# Mutating a minibinder against an actinomycete DUF3291 protein

The starting design is a 63-residue minibinder with three helices and a short strand, set against a DUF3291 domain-containing protein from Actinomycetes. All structures and binding effects here are computed predictions, plausible but unmeasured.

Target: MLRTGWQAGPASGGPVLVAVTDFHATRRRDLLAVARAGRSLANAWPSMPGAVGMWLWTMPLAGRSGSVSVWTSEDALKSFVRRPPHTQIVRRFANAGTLHTHRWWMPEFDRDQAWRTSREHLVPKK

Starting binder: LEEELAEAVAQLSPEELRAFVDFLNEFDPVPLNPEASAEEQRDEMLAQDTALAIIIRAYYRSQ

Predicted starting complex, target first:
Amino acid sequence: MLRTGWQAGPASGGPVLVAVTDFHATRRRDLLAVARAGRSLANAWPSMPGAVGMWLWTMPLAGRSGSVSVWTSEDALKSFVRRPPHTQIVRRFANAGTLHTHRWWMPEFDRDQAWRTSREHLVPKK
Amino acid sequence: LEEELAEAVAQLSPEELRAFVDFLNEFDPVPLNPEASAEEQRDEMLAQDTALAIIIRAYYRSQ
């Protein structure tokens, strides 16, 4: 697994919602295109309403790529998911693989714990 | 698995290949999980090393 550095958003504090996305590409070439599209979305993170921050991750040999994003509310996450850049990506890659999602609440944000728990959802212990 | 990734990379135009290499330079290997079995840690290390070798070859091609 490869991962970016933390991409900070404008929001902080309190309970947070952690969202994990895990795209399983049918073809490796589509994984490259999906990962680049996800990176382009991350450019908006400094001004993303209700976003605390995010990482992108990729597993090129497994054909998997996705994100871990942290939000101050469910409404903030829903608003992001409904934005045209995000809906355009979903539409573009609708037939290129399957998307798996996980989300959970942290009572108090801890960046290292948010990553560790998200990694356990992505790569369960054998 | 590495053949499929190498084939996908080989199909990129020179401009696409450079953009791919620049994109992957933003990514680092995740630390190995110290609570995982020795086999799981070895498999993760091999997966990281193989992916990086393909990226390094793509980087030389983009020069």
């Amino acid at each position: 697994m490869l991962r970016t550095g933390w991409q900070a958003g404008p929001a902080s504090g309190g309970p947070v919602l952690v969202a994990v996305t895990d795209f399983h590409a049918t073809r490796r070439r589509d994984l490259l295109a999906v990962a680049r599209a996800g990176r382009s979305l991350a450019n908006a993170w400094p001004s993303m309403p209700g976003a605390v921050g995010m990482w992108l991750w990729t597993m090129p040999l497994a054909g998997r790529s996705g994100s871990v994003s942290v939000w101050t509310s469910e409404d903030a996450l829903k608003s992001f998911v409904r934005r045209p850049p995000h809906t355009q990506i979903v539409r573009r890659f609708a037939n290129a693989g399957t998307l798996h999602t996980h989300r959970w609440w942290m009572p108090e944000f801890d960046r290292d714990q948010a990553w560790r728990t998200s990694r356990e959802h992505l790569v369960p212990k054998k | 698995l590495e053949e499929e990734l190498a084939e996908a990379v080989a199909q990129l135009s020179p401009e696409e290949l450079r953009a791919f290499v620049d994109f992957l330079n933003e990514f680092d290997p995740v630390p190995l999980n110290p609570e995982a079995s020795a086999e799981e840690q070895r498999d993760e290390m091999l997966a990281q090393d193989t992916a990086l070798a393909i990226i390094i070859r793509a980087y030389y091609r983009s020069q």

The binder's strand pairs with the target's first residues through backbone hydrogen bonds. Just before it, Phe27 lies against target Leu2, Arg3, Thr4, Leu56, Trp57 and Thr58. Binder helices 1 and 3 meet target Pro60 and Leu61, while the binder's Glu4 and Glu26 form salt bridges with target Arg28 and Arg39, respectively.

Each round mutates the best binder so far, called the parent.

## Round 1

Asn25 to Arg, Asp28 to Val and Pro29 to Tyr are together predicted to be advantageous. Position 25, in helix 2, has no steady target contact either way. In the strand, Val28 keeps the backbone hydrogen bond with target Arg3, and Tyr29 packs on target Leu2 as proline did. Valine and tyrosine generally suit strands better than aspartate and proline, which may explain the gain, though no single mutation can be credited. All three carry forward.

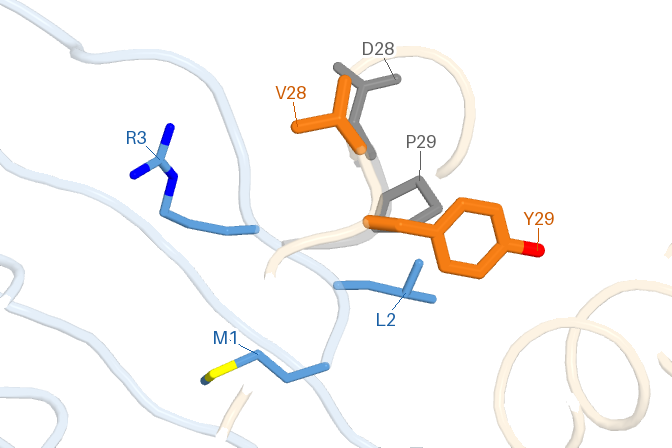
Asp28 to Val and Pro29 to Tyr beside target Met1, Leu2 and Arg3, with old side chains gray, new ones orange and target residues blue. Dashes in these pictures mark polar contacts in a single prediction; the description keeps to bonds found in a majority of the models.

## Round 2

Pro34 to Glu comes out behind in the prediction. This loop residue still rests on target Arg119 and adds a salt bridge to it, but helix 3 loses contacts with target Leu2, Pro60 and Leu61. The charge pair may not repay the loss of proline's rigidity. The parent stays.

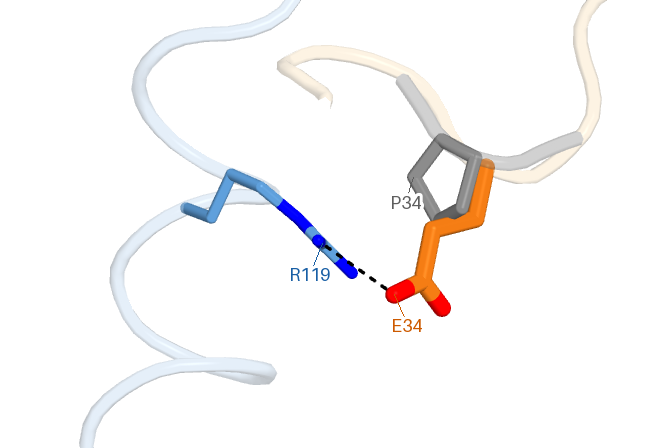
Pro34 to Glu beside target Arg119.

## Round 3

Gln48 to Trp is a predicted loss. In helix 3, glutamine lies against target Met1 and Leu2, whereas tryptophan touches Leu2 and Pro60. Helices 1 and 2 also lose contacts, suggesting that the large ring disturbs the fit. It is not kept.

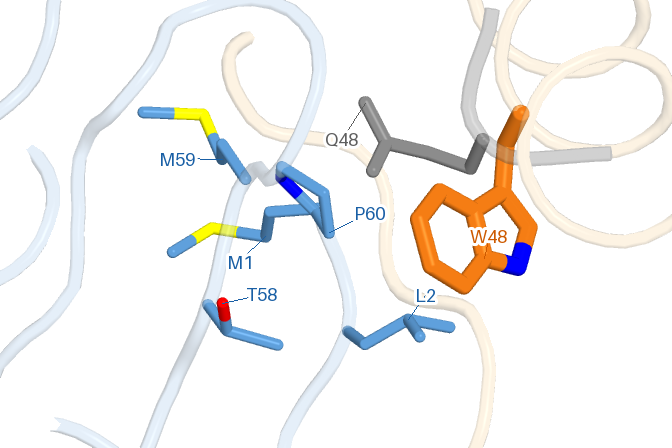
Gln48 to Trp with target Met1, Leu2, Thr58, Met59 and Pro60.

## Round 4

With Ala6 to Lys and Asp49 to Lys, the modelled interaction gets stronger. Neither position, in helices 1 and 3 respectively, steadily touches the target before or after. Elsewhere, binder Glu4 regains packing on target Arg28 and binder Phe23 loses target Leu56, but these contacts do not explain the gain. Both lysines join the parent.

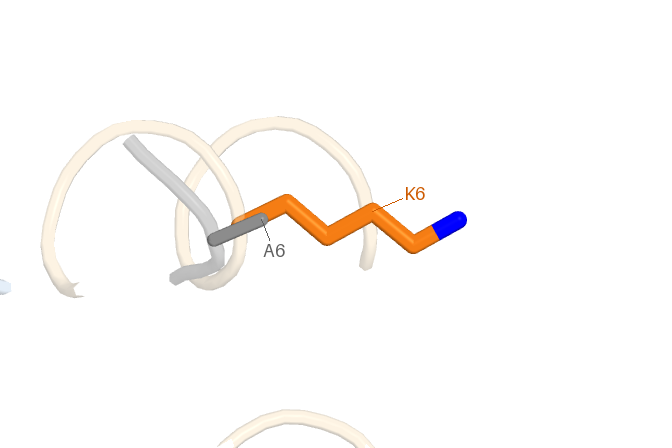
Ala6 to Lys, with no target residue near enough to draw.

## Round 5

Pro31 to Lys is predicted to be severely damaging. The proline follows the strand, and its backbone hydrogen-bonds to target Arg119. With lysine, the binder cannot be placed reliably, perhaps because the loop becomes too flexible. The parent is unchanged.

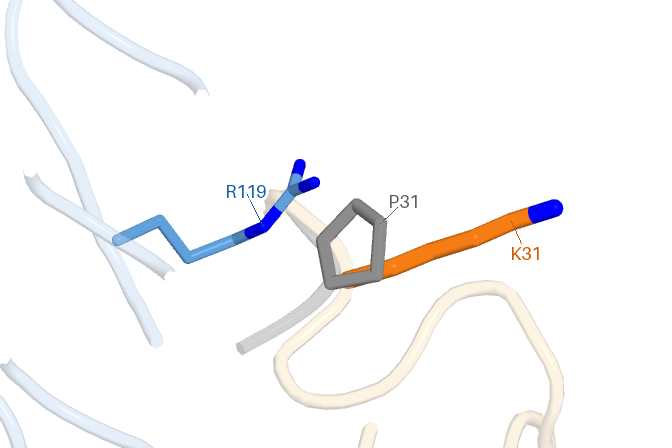
Pro31 to Lys near target Arg119.

## Round 6

A variant with Leu5 to Ala, Phe27 to Leu and Ala51 to His is predicted to bind much worse. Ala5 gives up leucine's packing on target Arg28, Pro60 and Leu61. Leu27 keeps target Leu2, Arg3 and Thr4 but no longer reaches Leu56, Trp57 or Thr58. His51 retains target Pro60 and Leu61, and the binder shifts. Shrinking two hydrophobic side chains is a plausible cause, though the effects cannot be separated. None is kept.

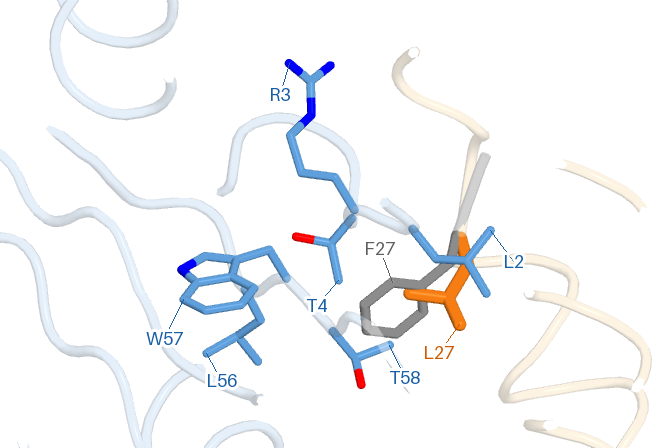
Phe27 to Leu among target Leu2, Arg3, Thr4, Leu56, Trp57 and Thr58.

## Round 7

Glu4 to Ser, Glu26 to Ser and Ala51 to Asp give a large predicted loss. The serines replace the salt bridges to target Arg28 and Arg39 with hydrogen bonds. Asp51 bonds to the backbone of target Leu61 but loses Pro60. Weaker charge pairing and a carboxylate on a nonpolar patch could both contribute. The set is dropped.

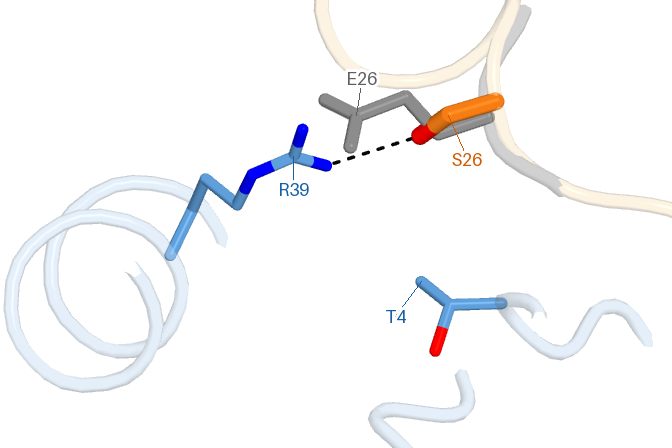
Glu26 to Ser with target Thr4 and Arg39.

## Round 8

Leu5 to Ile with Pro31 to Gln comes out far behind in the prediction. Ile5 keeps only target Leu61 from leucine's contacts. Gln31 retains the bond to target Arg119 and adds hydrogen bonds with Met1 and Trp115, while the binder shifts. Either poorer helix 1 packing or the missing proline could outweigh these additions. The parent stands.

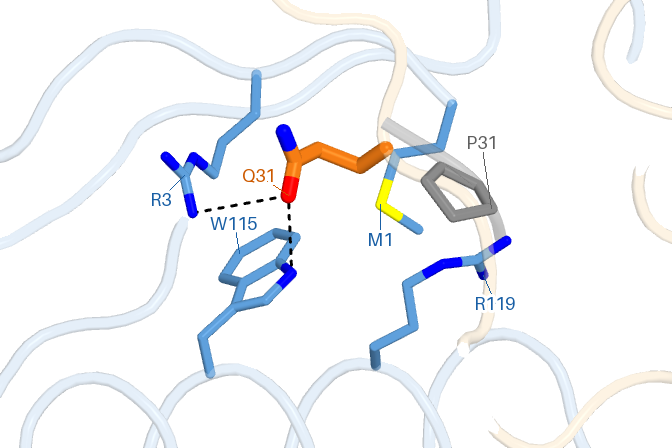
Pro31 to Gln with target Met1, Arg3, Trp115 and Arg119.

## Round 9

Leu1 to Tyr, Phe23 to Lys and Gln48 to Tyr are predicted to be highly damaging. In the parent, Leu1 touches target Leu61, Phe23 lies on target Ala35 and Arg39, and Gln48 meets target Met1, Leu2 and Met59. The variant has no dependable placement and is discarded. Lysine facing an arginine and another ring at position 48 are both possible causes.

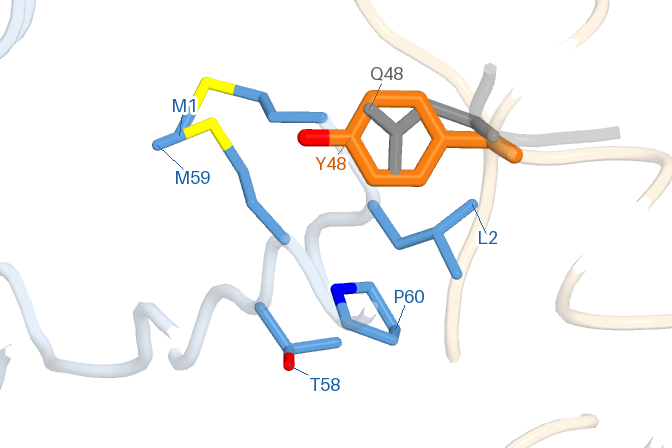
Gln48 to Tyr with target Met1, Leu2, Thr58, Met59 and Pro60.

## Round 10

With Pro31 to Asp, the modelled interaction gets much weaker. Aspartate forms a salt bridge with target Arg119 and hydrogen bonds with Met1 and Trp115. However, binder Val30 loses its backbone bond to target Met1 as the strand pairing rearranges. Positive, neutral and negative replacements have all accompanied losses, suggesting that proline's backbone constraint is what matters. Pro31 stays.

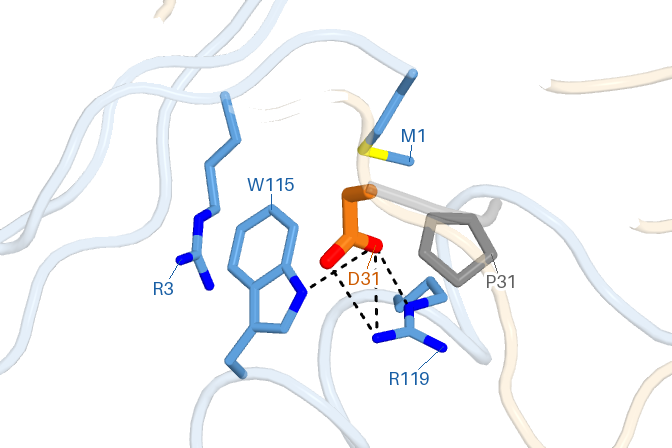
Pro31 to Asp with target Met1, Arg3, Trp115 and Arg119.

## Round 11

Tyr29 to Arg and Asn33 to Phe bring a steep predicted loss. In this parent, Tyr29 only grazes target Met1 and Leu2, and the loop residue Asn33 rests on target Val123. No convincing complex emerges for the variant, and those light contacts do not explain why. Neither mutation is retained.

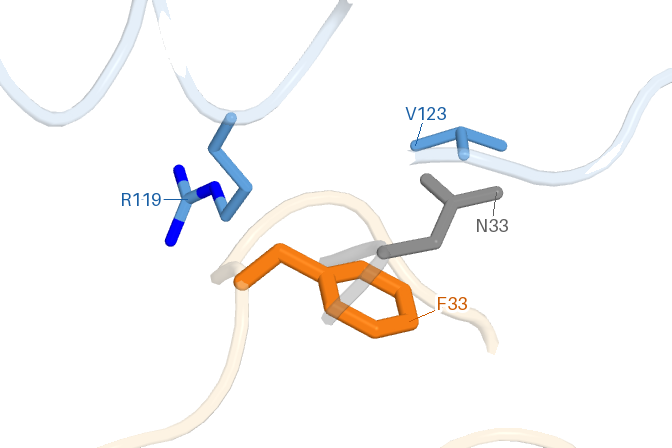
Asn33 to Phe near target Arg119 and Val123, with the variant overlaid on the parent's pose.

## Round 12

Gln48 to Phe is predicted to bind far worse. Phenylalanine keeps target Leu2 but loses Met1 and Met59, and binder Leu52 also comes off target Leu2. As with tryptophan and tyrosine, a rigid ring may fit this space poorly. Glutamine remains.

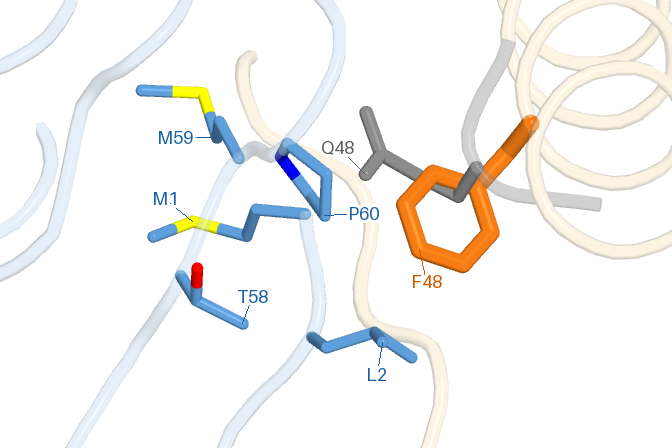
Gln48 to Phe with target Met1, Leu2, Thr58, Met59 and Pro60.

## Round 13

Ile54 to Lys is a large predicted gain. The isoleucine in helix 3 only brushes target Leu61, and lysine makes no steady contact, yet the binder repositions. Helix 1 loses its contact with target Leu61 and its salt bridge to target Arg28. Meanwhile, binder Phe23 gains target Leu32 and Thr58, and binder Leu24 reaches target Leu2. The benefit appears indirect, perhaps because a charge here favors a different seating of the helices. This becomes the parent.

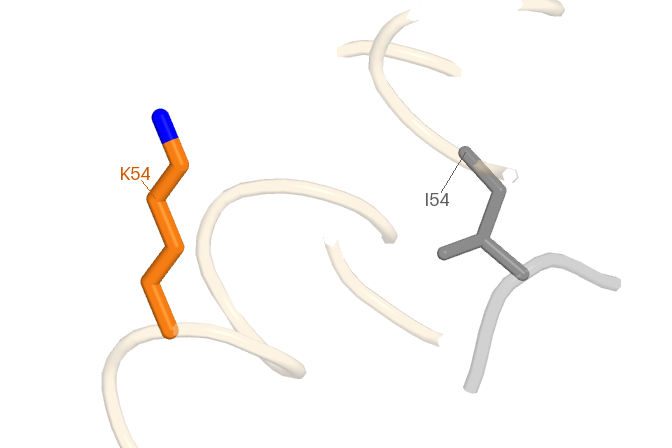
Ile54 to Lys, with the old binder overlaid on the new pose and no target residue near enough to draw.

## Round 14

Phe27 to His, Leu32 to Gly and Leu52 to Tyr come out far behind in the prediction. They alter the phenyl ring's broad contact, the loop's packing on target Met1 and Met59, and helix 3's packing on target Pro60. The variant cannot be positioned with confidence, plausibly because nonpolar packing suffers at several sites. The parent is kept.

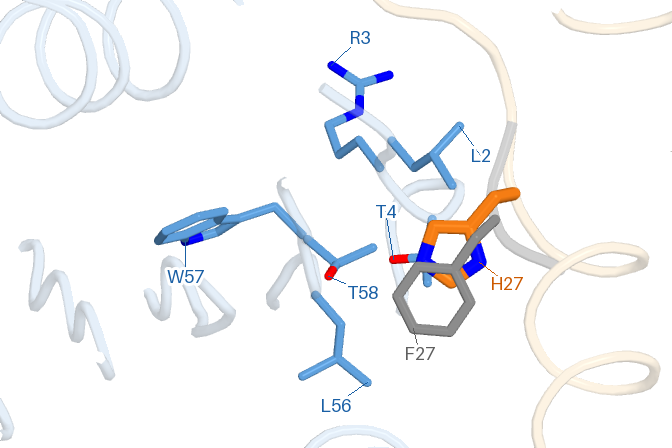
Phe27 to His among target Leu2, Arg3, Thr4, Leu56, Trp57 and Thr58.

## Round 15

Phe27 to Glu, Leu32 to Tyr and Ala47 to Trp are predicted to be very damaging. A charge replaces the ring beside target Leu56 and Trp57, tyrosine replaces the leucine on target Met1 and Met59, and tryptophan adds bulk where alanine skims target Leu61. No reliable binding mode results. Burying glutamate could be costly, but its effect is not isolated. None carries forward.

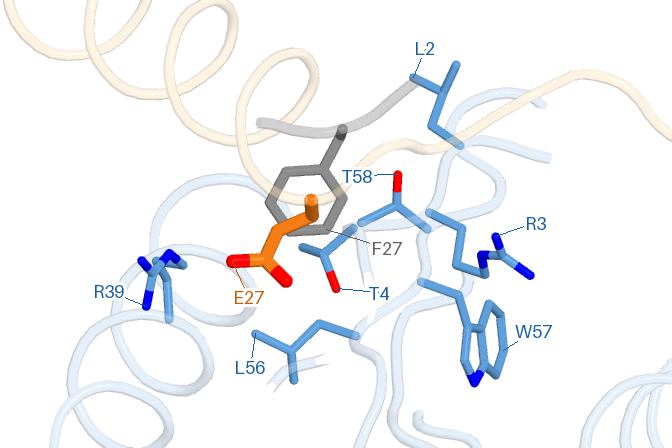
Phe27 to Glu with target Leu2, Arg3, Thr4, Arg39, Leu56, Trp57 and Thr58, the variant overlaid on the parent's pose.

## Round 16

Gln48 to Val is predicted to be tolerated, with essentially no change. Glutamine now packs on target Pro60 and hydrogen-bonds to the backbone of target Leu61. Valine trades that bond for packing on target Leu2 and Leu61, which may roughly compensate. The parent stays.

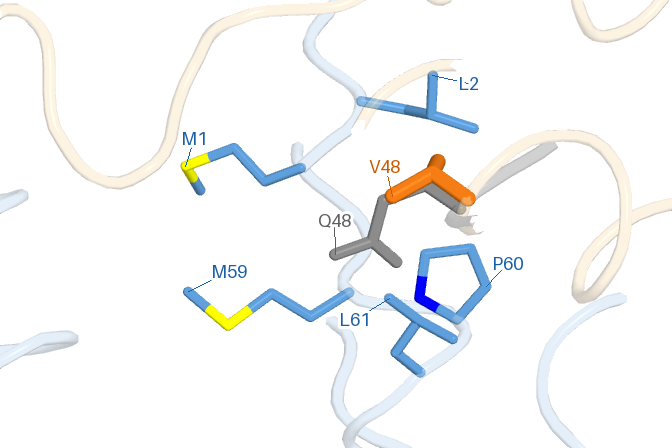
Gln48 to Val with target Met1, Leu2, Met59, Pro60 and Leu61.

## The best design

The round 13 design is best overall and is predicted to bind far better than the start, with a confidently modelled interface. It carries Lys6, Arg25, Val28, Tyr29, Lys49 and Lys54.

Final binder: LEEELKEAVAQLSPEELRAFVDFLREFVYVPLNPEASAEEQRDEMLAQKTALAKIIRAYYRSQ

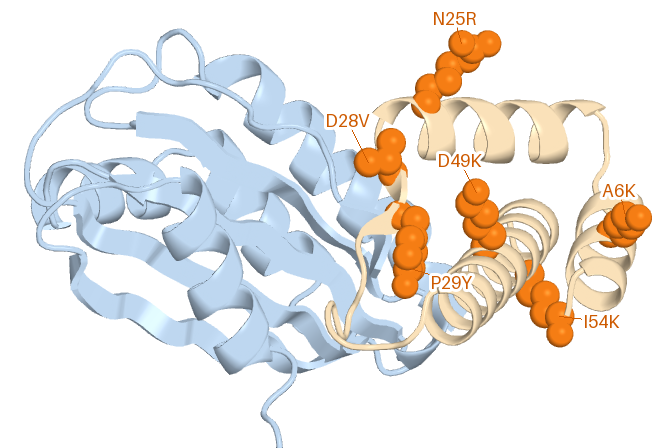
The final complex, with the target pale blue, the binder pale orange and side chains that differ from the start as orange spheres.

## What this target wants

The predictions favor a binder strand paired with target Met1 and Arg3, built from strand-friendly residues such as Val28, Tyr29 and Val30 and followed by Pro31. Binder Phe27 makes the broadest contact, and every variant replacing it fares badly, although always alongside other mutations.

Nonpolar side chains carry much of the remaining modelled interface. Binder Phe23, Ile56, Tyr59 and Tyr60 cover target Leu32, binder Leu32 meets target Met1 and Met59, and binder Ala51, Leu52 and Ile55 sit on target Pro60. Acidic binder residues Glu26 and Glu35 complement target Arg39 and Lys125.

The predictions prefer glutamine or valine at binder position 48, and lysine over isoleucine at 54. They argue against aromatic rings at 48 and against exchanging Pro31 or Pro34 for an acid, even when it adds a salt bridge.